# Edits to a nanobody against ribosomal protein uL23

The target is the bacterial large ribosomal subunit protein uL23.

Target sequence: MSDPRFVIRHPIVTEKSLIARDENGQYILAVAIDANKYQVRAAVEELFHVHVKDVNIMKVKGKRKRLGRFEGKRSDWKKAVVRLAKGERIEELIGGA

Starting nanobody, numbered sequentially: QVQLVESGGGLVQAGDSLRLSCAASGRTSSIAIMGWFRQAPGKERERVASIVVGSRVTDYADSVKGRFTISRDNAKRTLYLQMNTLKPEDTAVYYCAALDRGLREYWGQGTQVTVSS

In silico complex, binder last:
Amino acid sequence: MSDPRFVIRHPIVTEKSLIARDENGQYILAVAIDANKYQVRAAVEELFHVHVKDVNIMKVKGKRKRLGRFEGKRSDWKKAVVRLAKGERIEELIGGA
Amino acid sequence: QVQLVESGGGLVQAGDSLRLSCAASGRTSSIAIMGWFRQAPGKERERVASIVVGSRVTDYADSVKGRFTISRDNAKRTLYLQMNTLKPEDTAVYYCAALDRGLREYWGQGTQVTVSS
Repeated sequence: MSDPRFVIRHPIVTEKSLIARDENGQYILAVAIDANKYQVRAAVEELFHVHVKDVNIMKVKGKRKRLGRFEGKRSDWKKAVVRLAKGERIEELIGGA
Repeated sequence: QVQLVESGGGLVQAGDSLRLSCAASGRTSSIAIMGWFRQAPGKERERVASIVVGSRVTDYADSVKGRFTISRDNAKRTLYLQMNTLKPEDTAVYYCAALDRGLREYWGQGTQVTVSS
């Protein structure tokens, strides 16, 4: 069953996103496709007890994928780049253990 | 560690109102967002409405705006969905869900809502 989408779905953890976090206080999150920046701000502040300075939203088109004779299109998704107030961190998203 | 129990589903006629309830128990202090989701036969589950617990910021699917109202009684730890002007296309299993500050999801068992024409 496809995972239903709360406004905040999960963090995006890549080499780039970790650098953005460590250097710029920016956290990259997968969010619901119908989310707007005000909903994302409210959710992040409630979930993590932080002050959000800025939220940038971008829709990411799903890519087509071929596996032999099977073809499919990945669903579109939305990401949010959340910048925190200086000195704040989201402890729940730090570390992998 | 958090249990969610829905109630209030049933069979109603188009135009009727119905109120769903979701009682939360267990370690509920870390719940940050609650919501109602629904799944109609042959369709994917969709978010109907959600509420940020502290700020009370809400969101609604376009198909239910103006007809449904999400609310939460913090003292009773109970989430509600008031559904007015019900239509046959609102027929679905409705699920209560919660997201905690660790990004863990909790789900109720679902309650059937059937709207006859």

All structures and binding changes described here are computed predictions, not measurements.

## Gly35 to Leu, Ser55 to Tyr, Arg101 to His

In the binder, Gly35 (CDR1) grazes target Phe6 and Ser55 (CDR2) grazes target Ala42 and Glu46, while Arg101 (CDR3) packs against target Leu47 and hydrogen-bonds to His49. Following these edits, the binder is predicted to bind far more weakly. No reliable pose emerges, and added bulk cannot be separated from the loss of arginine.

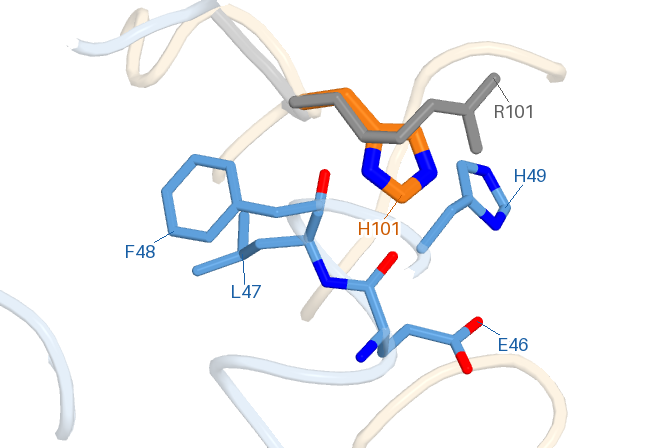
Arg101 to His on the baseline pose near target Leu47 and His49, with the old side chain gray, the new orange and target residues blue. Dashes in these pictures mark polar contacts in a single prediction; the text counts only contacts that most of the models share.

## Ala97 to Gly, Leu99 to Arg, Leu103 to Thr

These CDR3 residues cover target Phe6 (Ala97, Leu99), Leu47 (Leu99, Leu103) and Phe48 (Leu103). With the edits, the binder is expected to bind much less tightly. Its placement becomes uncertain, plausibly because together they strip nonpolar surface from a hydrophobic patch.

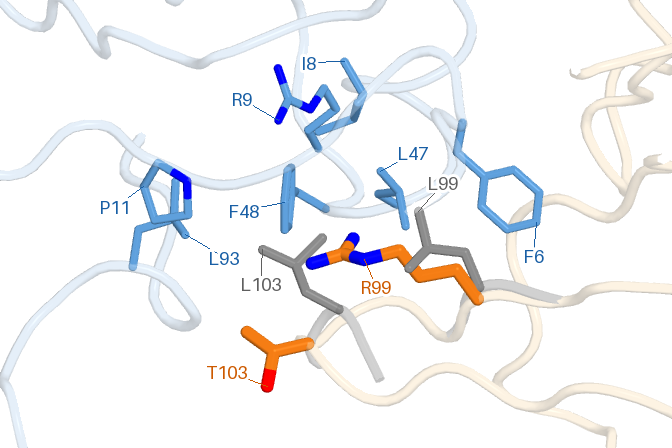
Leu99 to Arg and Leu103 to Thr on the baseline pose, near target Phe6, Leu47 and Phe48.

## Val52 to Thr

Val52, in CDR2, rests against target Ala42 and Glu46. Introducing threonine is a large predicted improvement for binding, and this variant becomes the baseline. Thr52 packs only against Glu46, but binder Ser55 gains hydrogen bonds to that glutamate, and Arg101 gains one to the target's Leu47 backbone. The benefit may therefore be indirect, through a resettling of the loops.

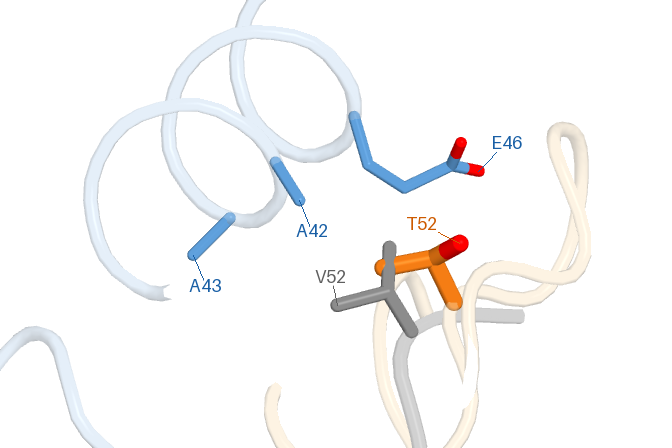
Val52 to Thr beside target Ala42, Ala43 and Glu46.

## Met34 to Phe

Met34, in CDR1, only brushes target Phe6. Computationally, the binder carrying phenylalanine binds comparably to the baseline, and the edit is not kept. The new ring is equally peripheral, which may explain the indifference, although binder Leu103 picks up contact with target Phe48.

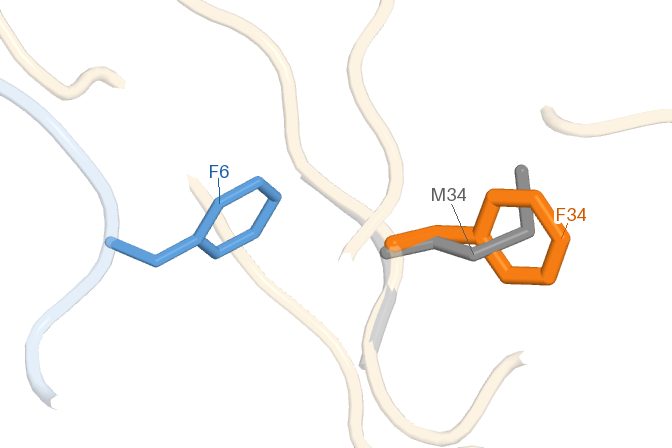
Met34 to Phe near target Phe6.

## Leu99 to Asp

Binder Leu99 lies against target Phe6 and Leu47. Swapping in aspartate is predicted to leave a far weaker binder. The model finds no dependable pose, probably because burying a carboxylate against nonpolar side chains costs hydration and returns little.

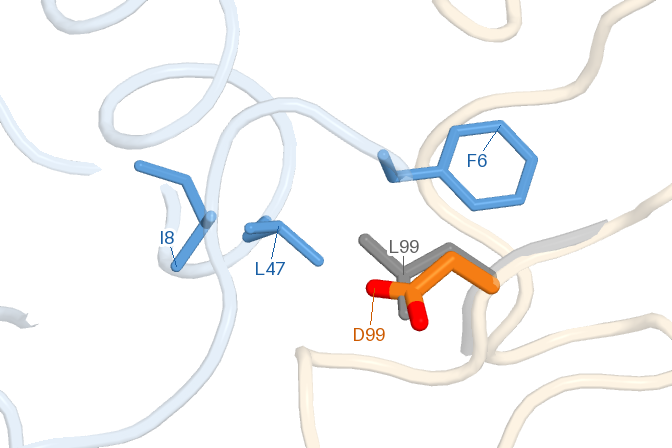
Leu99 to Asp on the baseline pose, near target Phe6, Ile8 and Leu47.

## Val57 to Asn, Leu99 to Ile, Leu103 to Pro

Val57 (CDR2) contacts target Ala42, Leu99 contacts Phe6 and Leu47, and Leu103 now contacts Ile8 and Leu47. Incorporating these edits is expected to reduce affinity sharply. The binding mode is unresolved. Proline may distort CDR3, or isoleucine's branching may fit poorly, but no edit is isolated.

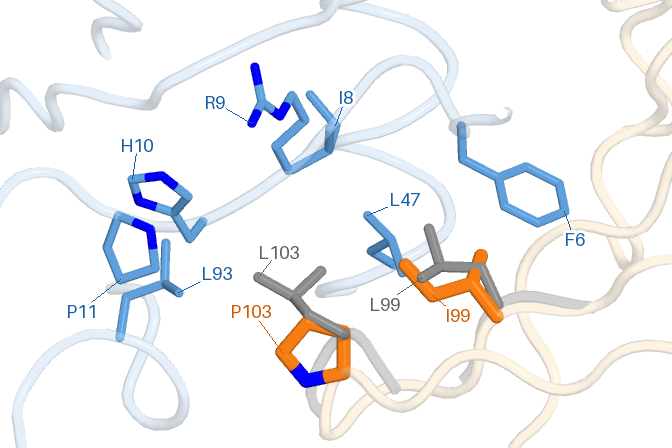
Leu103 to Pro and Leu99 to Ile on the baseline pose, near target Phe6, Ile8 and Leu47.

## Val53 to His

Val53, in CDR2, makes only glancing contact with target Glu46. Following the edit, predicted binding is far weaker, with no convincing pose. So slight a contact does not explain this; valine may instead support the loop's shape.

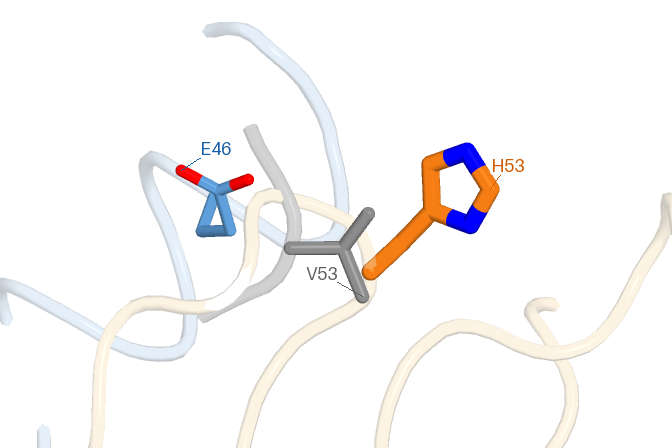
Val53 to His near target Glu46.

## Ala32 to His

Ala32, in the binder's CDR1, sits against target Glu46 and Leu47. With histidine here, the binder is expected to bind much less tightly. No clear pose remains, suggesting that a ring cannot fit where a methyl group meets the target helix.

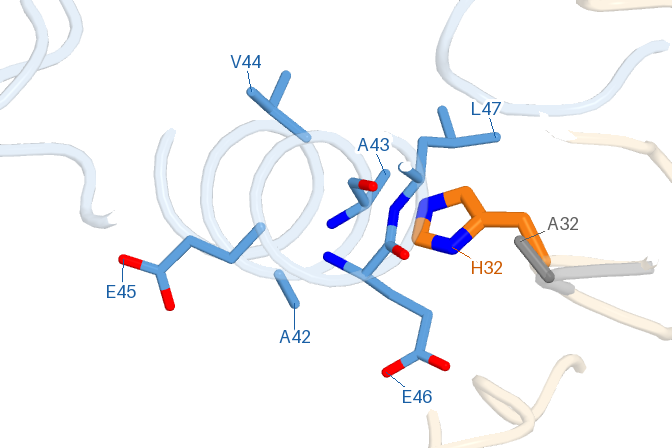
Ala32 to His on the baseline pose, against target Ala42 through Leu47.

## Arg101 to Gly

Binder Arg101 hydrogen-bonds to target His49 and the backbone of Glu46 and Leu47, and packs against Leu47 and His49. Introduced alone, glycine is a major predicted setback. The complex is no longer modelled with confidence, presumably because glycine offers neither arginine's reach nor its side-chain hydrogen-bond donors.

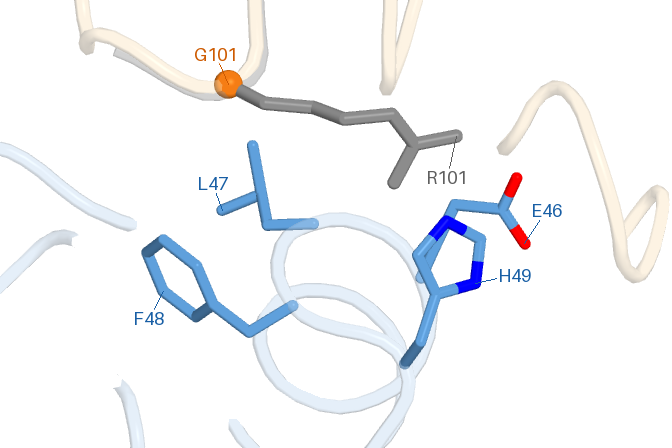
Arg101 to Gly on the baseline pose, near target Glu46 through His49.

## Ile33 to Ala

Ile33, in CDR1, nestles among target Phe6, Ala43 and Leu47. Computationally, the alanine variant compares very unfavorably with the baseline. It has no trustworthy pose, and the shortened side chain likely leaves a hydrophobic cavity.

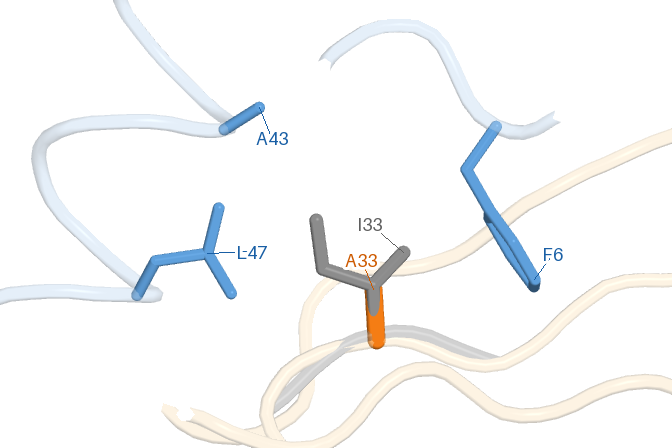
Ile33 to Ala on the baseline pose, among target Phe6, Ala43 and Leu47.

## Ser29 to Asp, Thr52 to Phe, Gly54 to Arg

Ser29 (CDR1) has no persistent target contact, while in CDR2 Thr52 packs against target Glu46 and Gly54 hydrogen-bonds to it through the backbone. Swapping in all three edits yields a stronger predicted binder, which becomes the baseline.

Asp29 remains uninvolved. Phe52 spreads over target Ala42, Ala43 and Glu46. Arg54 keeps the backbone bond, adds a salt bridge to Glu46, and both packs against and hydrogen-bonds to target His49. Binder Val53 gains a backbone hydrogen bond to Glu46, and Leu103 gains target His10 and Phe48, while binder Ala32, Val57 and Asp59 lose their packing against Glu46, Ala42 and Gln39, respectively. Broader helix coverage and charge pairing are both plausible causes, but their shares are unknown.

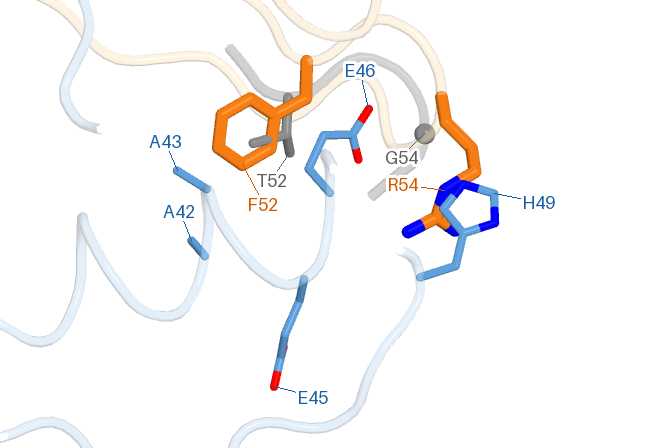
Thr52 to Phe and Gly54 to Arg beside target Ala42, Ala43, Glu46 and His49.

## Ser55 to Pro

Binder Ser55 hydrogen-bonds to target Glu46 through its backbone and side chain. Incorporating proline is expected to reduce affinity greatly. The pose becomes unreliable, consistent with proline lacking both the amide hydrogen and the hydroxyl.

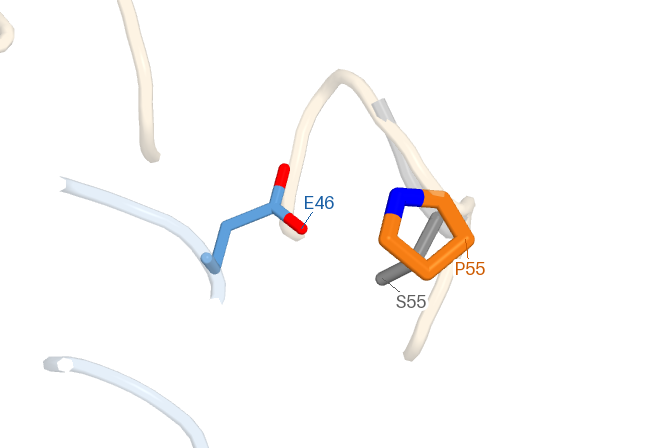
Ser55 to Pro on the baseline pose, beside target Glu46.

## Ile33 to Gly

Binder Ile33 still contacts target Phe6, Ala43 and Leu47. Following the edit to glycine, the binder is predicted to bind far more weakly. As with alanine, no firm pose emerges, supporting a need for hydrophobic bulk.

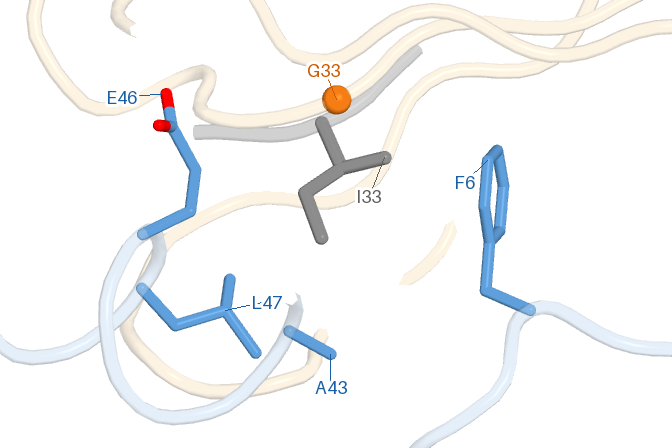
Ile33 to Gly near target Phe6, Ala43 and Leu47.

## Ile33 to Leu, Phe52 to Gly, Ser55 to Thr

Ile33 meets target Phe6, Ala43 and Leu47, Phe52 covers Ala42, Ala43 and Glu46, and Ser55 hydrogen-bonds to Glu46. With these edits, the binder is expected to bind less tightly. Leu33 and Thr55 preserve their predecessors' contacts and both add packing against Glu46, while binder Asp59 regains target Gln39. Gly52, however, scarcely reaches Glu46, making the lost ring the likeliest, though unisolated, cause.

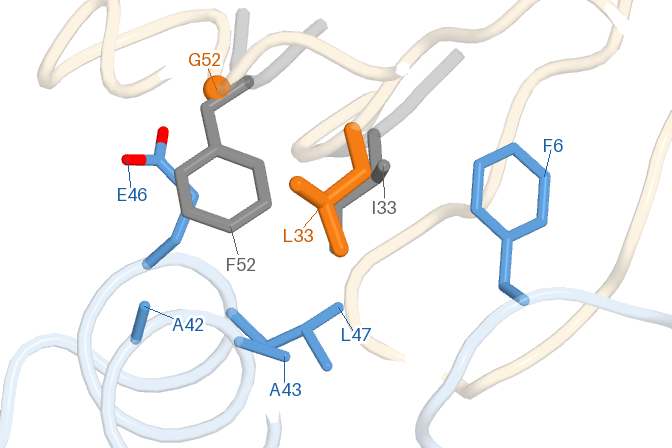
Ile33 to Leu and Phe52 to Gly near target Phe6, Ala42, Ala43, Glu46 and Leu47.

## Phe52 to Arg, Ala97 to Phe, Arg101 to Val

Phe52 lies along the target helix at Ala42, Ala43 and Glu46, Ala97 touches target Phe6, and Arg101 now only packs against Leu47. Together, the edits are a severe predicted setback, leaving no credible pose. Charge over the alanines, crowding at Phe6 and the shortening of residue 101 could each contribute.

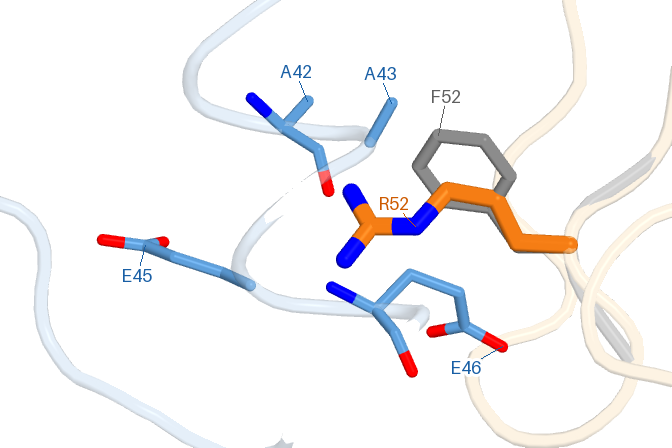
Phe52 to Arg on the baseline pose, near target Ala42, Ala43, Glu45 and Glu46.

## Ala98 to Ile, Asp100 to Tyr, Arg101 to Gln

In CDR3, Ala98 skims target Phe6, Asp100 skims Leu47, and Arg101 packs against Leu47. Computationally, this variant binds much less favorably than the baseline and cannot be placed confidently. Every variant lacking Arg101 shares this outcome, although the bulkier neighbors may also disturb the loop.

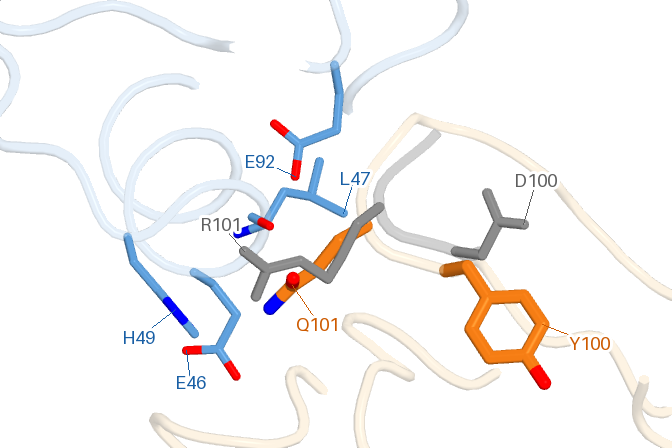
Arg101 to Gln and Asp100 to Tyr near target Glu46, Leu47, His49 and Glu92.

## The best design and what the predictions favor

The best design carries Ser29 to Asp, Val52 to Phe (by way of Thr) and Gly54 to Arg. It has a confidently modelled interface and is predicted to bind far better than the starting nanobody.

Final sequence: QVQLVESGGGLVQAGDSLRLSCAASGRTDSIAIMGWFRQAPGKERERVASIFVRSRVTDYADSVKGRFTISRDNAKRTLYLQMNTLKPEDTAVYYCAALDRGLREYWGQGTQVTVSS

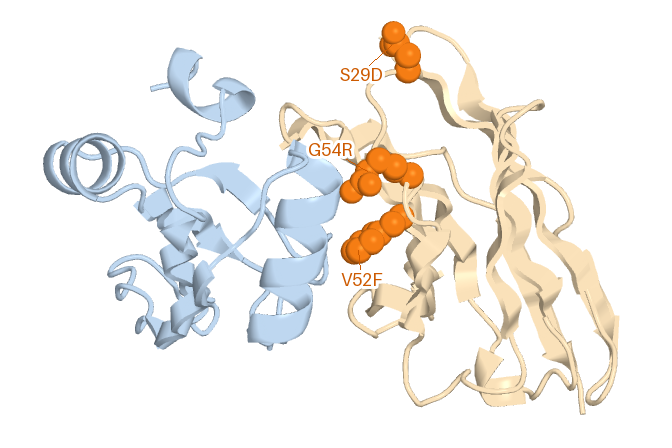
The final complex, with the target pale blue, the binder pale orange and side chains that differ from the start as orange spheres.

The predictions favor hydrophobic cover of target Phe6 and Leu47, supplied by binder Ile33 and Leu99, with Leu103 extending it toward target Ile8, His10 and Phe48. Small Ala32 and long Arg101 both appear to suit their places against Leu47. Binder framework residues Phe37 (against target Arg5 and Phe6) and Arg47 (salt-bridged to target Asp34) also contribute contacts, but are untested.

Target Glu46 is the polar anchor. The favored CDR2 offers it backbone hydrogen bonds from residues 53 to 55, a hydroxyl at 55 and an arginine at 54 that also reaches target His49, while Phe52 covers the neighboring helix. The edits to avoid in the binder, according to the model, are shrinking Ile33, charging position 99, removing Arg101, placing histidine at 32 or 53, and placing proline at 55.